User: The target is a lipoprotein from Enterobacteriaceae.

Target sequence: MFFLSGCTVGDYVRPLLPGNISLQDGRVCSKPDDGSMISNYILYEGKYGNVVKLKKLTGQFEPVCIDISELSSDVTYIGKYMLSSGSKKEYYGFSIIRTGVRILRLDDNHIK

Starting minibinder sequence: SKLMQEVQKELGKSEVELKRLFRYGMENPEYYPIMEEVMEEVGDDEEKFQVEMIRKMAKALANQ

A model of the two together, with the target as the first chain:
Amino acid sequence: MFFLSGCTVGDYVRPLLPGNISLQDGRVCSKPDDGSMISNYILYEGKYGNVVKLKKLTGQFEPVCIDISELSSDVTYIGKYMLSSGSKKEYYGFSIIRTGVRILRLDDNHIK
Amino acid sequence: SKLMQEVQKELGKSEVELKRLFRYGMENPEYYPIMEEVMEEVGDDEEKFQVEMIRKMAKALANQ
Repeated sequence: MFFLSGCTVGDYVRPLLPGNISLQDGRVCSKPDDGSMISNYILYEGKYGNVVKLKKLTGQFEPVCIDISELSSDVTYIGKYMLSSGSKKEYYGFSIIRTGVRILRLDDNHIK
Repeated sequence: SKLMQEVQKELGKSEVELKRLFRYGMENPEYYPIMEEVMEEVGDDEEKFQVEMIRKMAKALANQ
């Protein structure tokens, strides 16, 4: 039984929620929920740490998009951003890799 | 990359070591408050963000 095994999930300050991203037309877009704004957005190389995109604040309903031309092939990227709605703030994450002309989401298979 | 060279001299560490420190700070939720502080200070400047994140991480680890 999972509860009897002493699994403790409450040690984390805040879990990183799965990002709401779309992969189409050679772009990766992070989309806010209704009534929320993306803030503290960062996309960086998972291995080398080079920062590709930084966006402190966006407008209401404004997505943050990365064109495939901004990515190097066979490099893993880690994205993080916050959604804020009123006083509620939640962190979201995703990871992607560009392979040739395709962008694949790596954390979909893990998060399922 | 004049900003990266400056912080290398300041901290006495190689670029590889500093980028490793950057990734450690970004990948550890304990340091998200530092990430937020740096974003507030530097805005949308990617290189400046990386360098300032490194400086704050070095300070945080030195206090352990």

Expert: All structures and binding effects here are computed and would need experiments to confirm them.

User: What is the net effect on binding of p.Tyr32Asn + p.Phe49Ile in the binder?

Expert: A predicted net loss, so the starting design remains the reference. Binder Asn32 keeps target Tyr91 and adds a hydrogen bond to target Lys80, but Ile49 loses Phe49's contact with target Ile42. Shrinking either aromatic side chain may leave less surface buried.

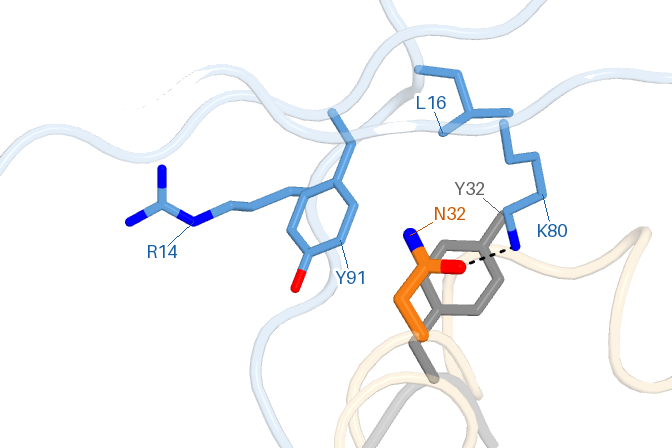
Binder p.Tyr32Asn, old side chain gray and new orange, with target Lys80 and Tyr91 in blue. In every panel, a dashed line is a polar contact in that particular model; the text follows the consensus of the predictions, so the two can differ.

User: Is the effect of p.Leu18Asn + p.Tyr32Phe on affinity positive, negative, or null?

Expert: Positive, as predicted, and this mutant becomes the reference. In binder helix 3, Phe32 reaches target Leu16 and Lys80 as well as Tyr91. Binder position 18 has no lasting contact either way, but neither substitution can take sole credit.

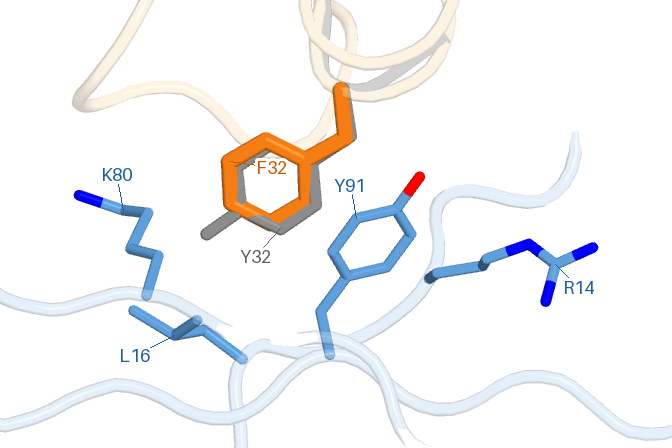
Binder p.Tyr32Phe near target Leu16, Lys80 and Tyr91, with the old binder overlaid on the new pose.

User: Does p.Tyr31Leu + p.Glu36Tyr tend to improve or spoil binding?

Expert: Neither, by the prediction. Binder Tyr36 rests against target Tyr91, perhaps offsetting the loss of Glu36's hydrogen bond there and its salt bridge to target Lys89. Binder position 31 stays off the interface.

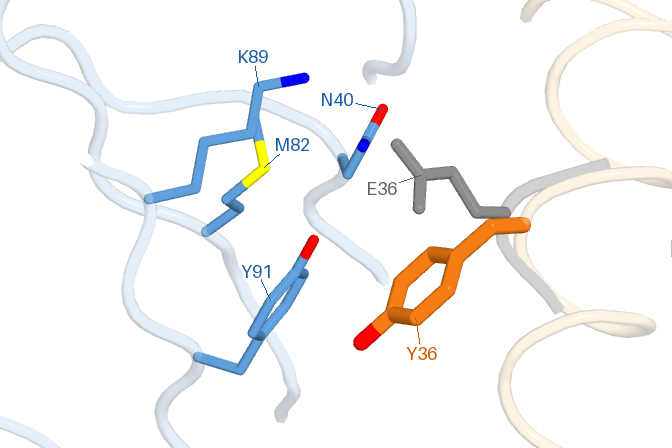
Binder p.Glu36Tyr with target Met82, Lys89 and Tyr91.

User: Verdict on p.Arg23His + p.Tyr24Met?

Expert: Neutral in the model. In binder helix 2, His23 trades a hydrogen bond to the target's Lys47 backbone for contact with its Tyr44 and Gly46, apparently an even exchange. Binder position 24 has no steady partner.

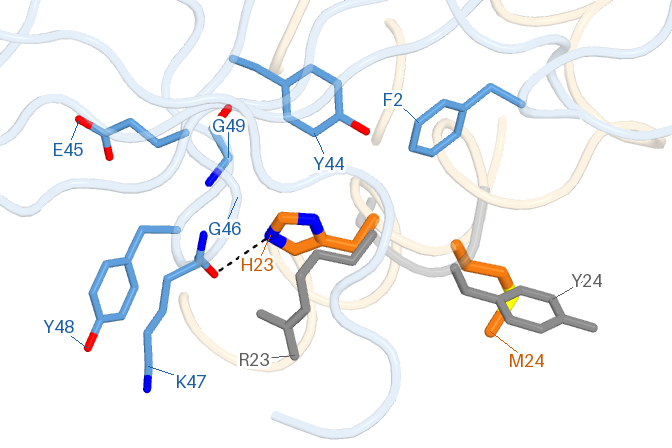
Binder p.Arg23His + p.Tyr24Met with target Tyr44, Gly46 and Lys47.

User: What is the net effect of p.Asp44Leu + p.Gln64Trp?

Expert: A large predicted loss. The binder's loop residue Asp44 only grazes target Leu54, Lys55 and Lys56. Leu44 settles against the first two, but binder Glu46 loses its hydrogen bond to the Leu54 backbone. Removing an acid beside lysines may be costly, though Trp64, off the interface, could contribute.

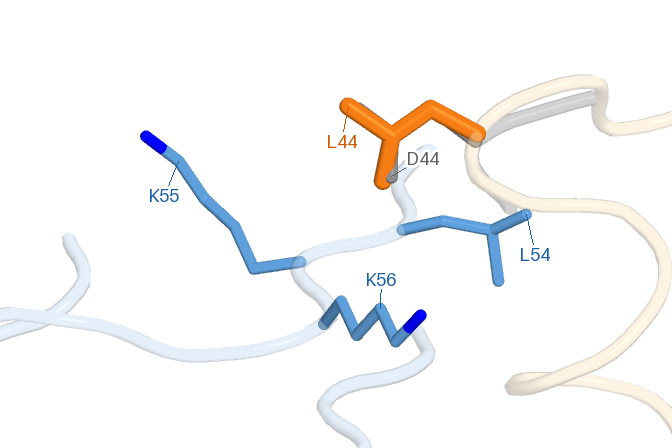
Binder p.Asp44Leu with target Leu54, Lys55 and Lys56.

User: Is p.Glu40Phe + p.Asp44Ile positive, negative, or null for affinity?

Expert: Strongly negative in the prediction, with no reliable placement of the binder. Both acids near target Lys56 are gone, including its salt-bridge partner Glu40, which suggests that charge pairing matters here.

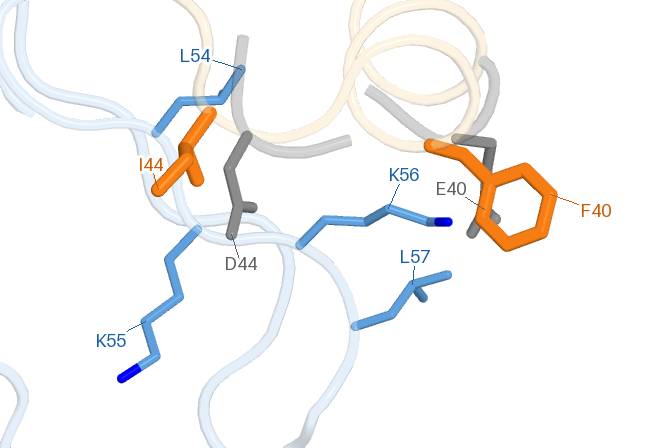
Binder p.Glu40Phe + p.Asp44Ile overlaid on the reference pose, near target Lys55 and Lys56.

User: Does p.Met39Leu + p.Phe49Leu improve or spoil binding?

Expert: It is predicted to spoil it badly. Binder Leu39 keeps target Asn40 and Ile42 but no longer reaches Leu54, while binder Leu49 retains Phe49's partners. The leucines may fill this hydrophobic patch less well, despite new contacts elsewhere.

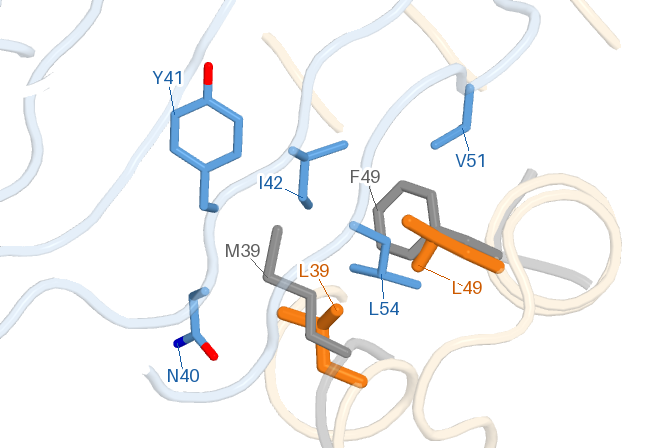
Binder p.Met39Leu + p.Phe49Leu with target Asn40, Ile42 and Leu54.

User: Verdict on p.Met39Phe?

Expert: Computed to be neutral. The ring keeps methionine's partners and adds target Tyr41 and Lys56, but binder Glu46 loses its hydrogen bond to target Leu54. These changes may cancel.

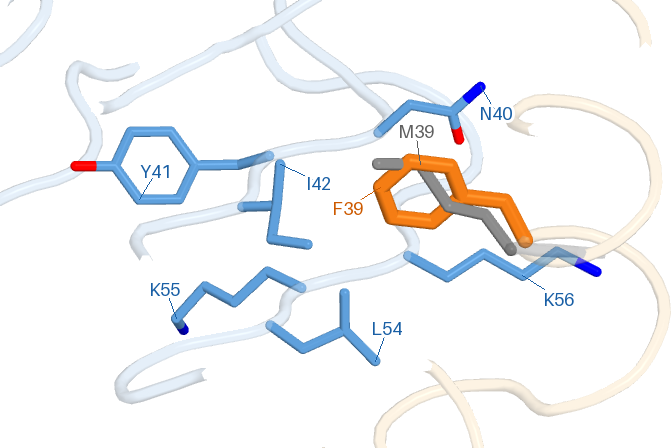
Binder p.Met39Phe with target Tyr41, Ile42, Leu54 and Lys56.

User: What is the net effect of p.Glu30Lys + p.Gly43Ala?

Expert: No net effect is predicted. Binder position 30 lets go of target Val13, suggesting that contact is dispensable. In the binder's loop, Ala43 only brushes target Leu54 and Lys56, as glycine does.

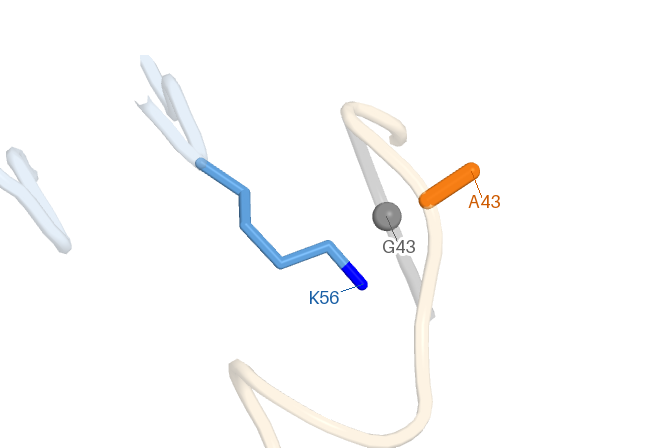
Binder p.Gly43Ala with target Lys56.

User: Is p.Met35Ile + p.Glu46Asp positive, negative, or null?

Expert: Sharply negative as modelled, and the binding arrangement is uncertain. In the reference, binder Met35 touches target Tyr91 and binder Glu46 hydrogen-bonds to the target's Leu54 backbone. Aspartate may be too short, or branched isoleucine may suit the helix poorly.

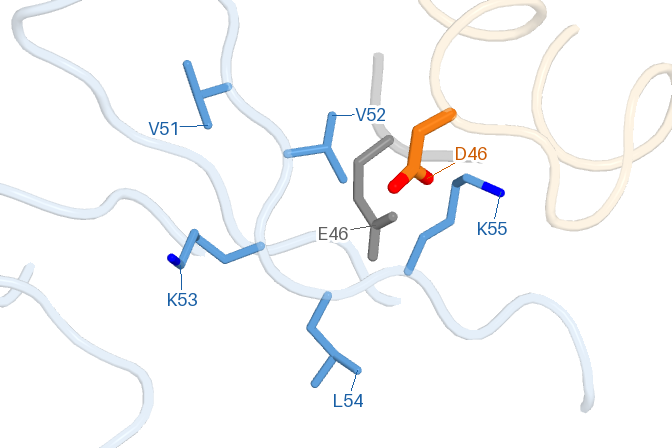
Binder p.Glu46Asp with target Val51, Lys53 and Leu54.

User: Does p.Glu36Asp + p.Gln50Lys tend to help or spoil binding?

Expert: It is expected to spoil it severely, and no trustworthy pose emerges. Shortening binder Glu36 could break its links to target Lys89 and Tyr91. Replacing binder Gln50, which hydrogen-bonds to the target's Gly49 backbone, also brings positive charge toward a lysine-rich surface.

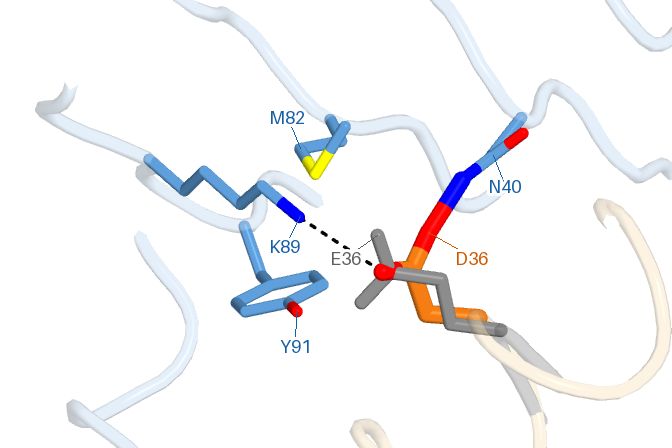
Binder p.Glu36Asp with target Met82, Lys89 and Tyr91.

User: Verdict on p.Glu40Lys + p.Gln50Ile?

Expert: Highly detrimental, by the prediction. Binder Lys40 bonds to target Lys56 through its own backbone, but the salt bridge is gone. Binder Ile50 touches target Val51 and gives up the hydrogen bond to target Gly49. Either loss could matter.

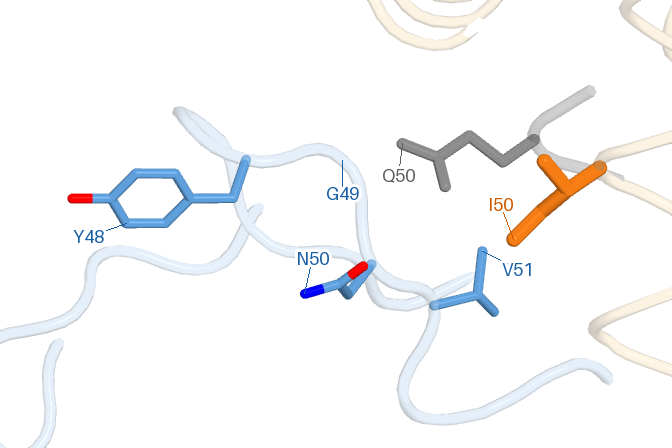
Binder p.Gln50Ile with target Gly49 and Val51.

User: What is the net effect of p.Phe32Tyr + p.Ala60Glu?

Expert: Essentially none is predicted. Binder Tyr32 keeps target Tyr91 and exchanges target Leu16 and Lys80 for a hydrogen bond to the Lys112 backbone, perhaps a fair trade. Binder position 60 makes no stable contact.

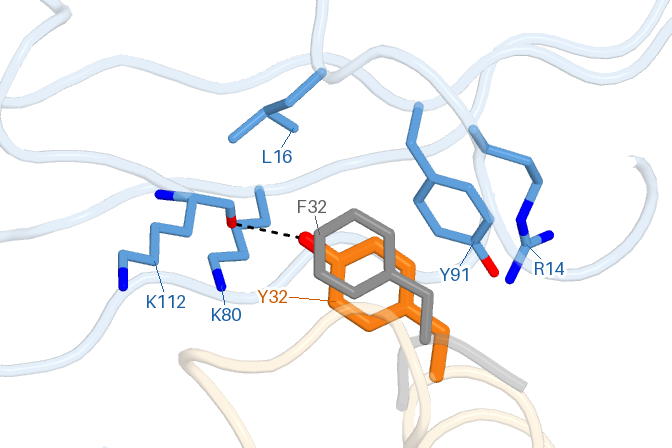
Binder p.Phe32Tyr with target Leu16, Tyr91 and Lys112.

User: Is p.Asp44Tyr positive, negative, or null?

Expert: Negative, as computed. The new ring lies against target Lys55 and Lys56, but binder Glu40 loses its salt bridge to Lys56. Added packing seems not to repay the lost charge attraction.

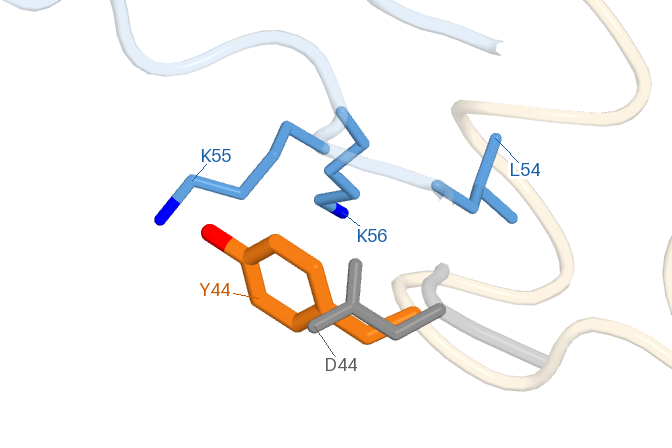
Binder p.Asp44Tyr with target Lys55 and Lys56.

User: Does p.Met35Val + p.Glu40Phe improve or spoil binding?

Expert: It greatly spoils predicted binding, leaving the pose unresolved. Binder Phe40 cannot form a salt bridge with target Lys56, and Val35 may fall short of target Tyr91. Their effects cannot be separated.

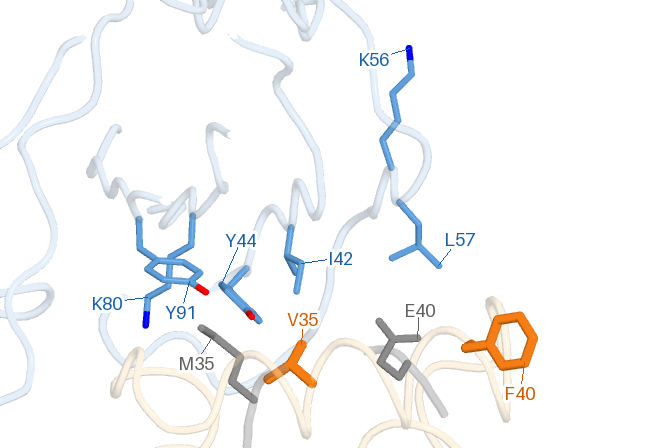
Binder p.Met35Val + p.Glu40Phe with target Lys56, Lys80 and Tyr91.

User: Verdict on p.Gln50Trp?

Expert: Very detrimental in the model. Tryptophan in binder helix 4 preserves the hydrogen bond to target Gly49, while binder Met35 slips off target Tyr91. The contacts do not explain so large a drop.

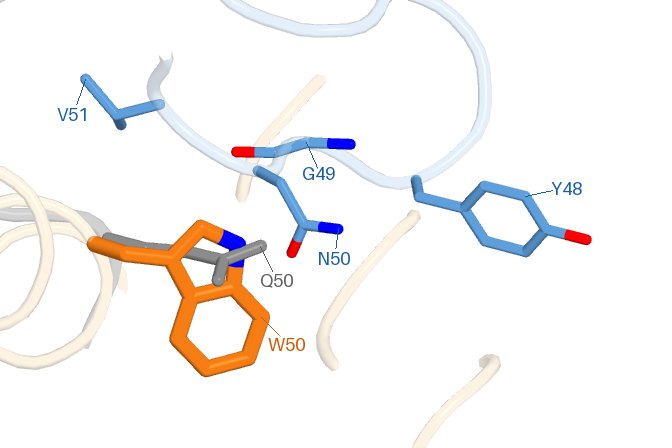
Binder p.Gln50Trp with target Gly49, Asn50 and Val51.

User: What is the net effect of p.Met35Trp?

Expert: A predicted net gain, making this the reference. Where binder Met35 touches only target Tyr91, tryptophan also spans target Asn40, Ile42, Lys80 and Tyr81. Binder Met39 shifts from target Ile42 to Lys56. The broad ring probably covers the face of these strands more fully.

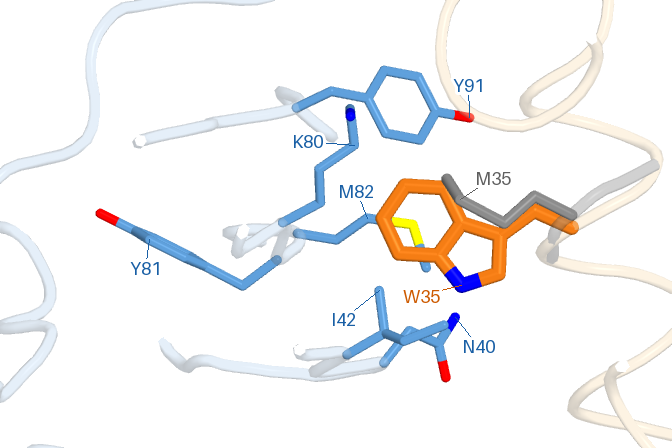
Binder p.Met35Trp with target Asn40, Ile42, Lys80, Tyr81 and Tyr91.

User: Is p.Asp44Glu positive, negative, or null?

Expert: Positive in the prediction, and it becomes the reference. Binder Asp44 by now contacts target Lys55 and Lys56 and hydrogen-bonds to the latter's backbone. Glu44 keeps all this and reaches target Leu54, suggesting that extra length helps with the charge preserved. Binder Trp35 also gains target Met82 and a hydrogen bond to the Asn40 backbone, while binder Phe32 leaves target Lys80.

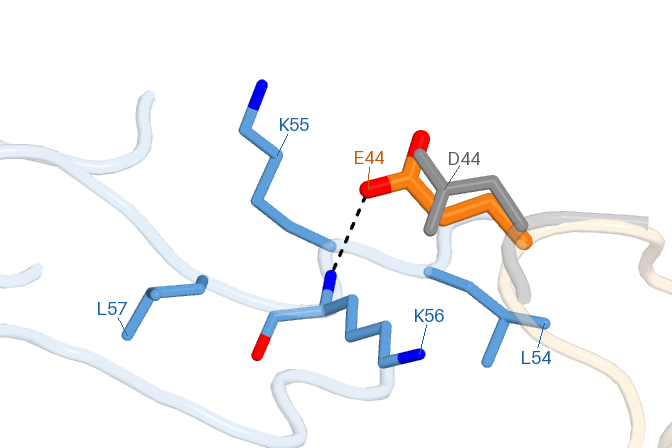
Binder p.Asp44Glu with target Leu54, Lys55 and Lys56.

User: Does p.Phe32Tyr alone improve or spoil binding?

Expert: It seems to do neither in the model, so Phe32 stays. Both rings contact target Leu16 and Tyr91. The hydroxyl appears unimportant here, which cautions against crediting the earlier paired gain to phenylalanine alone.

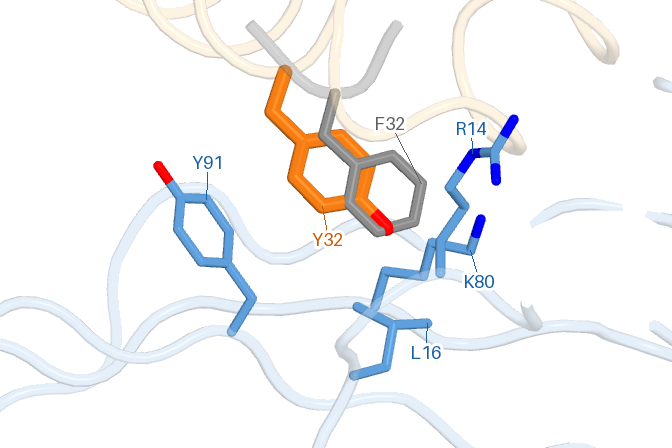
Binder p.Phe32Tyr with target Leu16, Lys80 and Tyr91.

User: Which design is best overall?

Expert: The one carrying p.Leu18Asn + p.Tyr32Phe + p.Met35Trp + p.Asp44Glu. It is predicted to bind far better than the start, with a confidently modelled interface.

Its sequence: SKLMQEVQKELGKSEVENKRLFRYGMENPEYFPIWEEVMEEVGEDEEKFQVEMIRKMAKALANQ

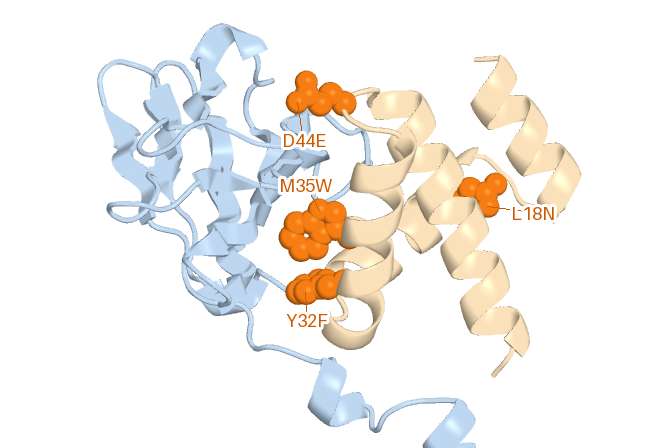
The final complex, target pale blue and binder pale orange, with the substituted side chains as orange spheres.

User: What does this target want from a binder?

Expert: The predictions favor a broad hydrophobic center flanked by acids. In the binder, that means tryptophan at 35 over target Ile42 and Tyr91, phenylalanine or tyrosine at 32, methionine or phenylalanine at 39, and probably phenylalanine at 49. Glutamates at binder positions 40, 44 and 46 suit the target's Leu54 to Lys56 stretch, and glutamine at 50 suits its Gly49 loop. Binder positions 23 and 30 appear tolerant, and 36 accepts tyrosine.

They disfavor hydrophobic replacements at binder position 44 and tryptophan at 50. Removing the charge at 40, shortening the acids at 36 or 46, putting lysine or isoleucine at 50, and using small or branched side chains at 35, 39 or 49 also look risky, though that evidence comes only from paired substitutions.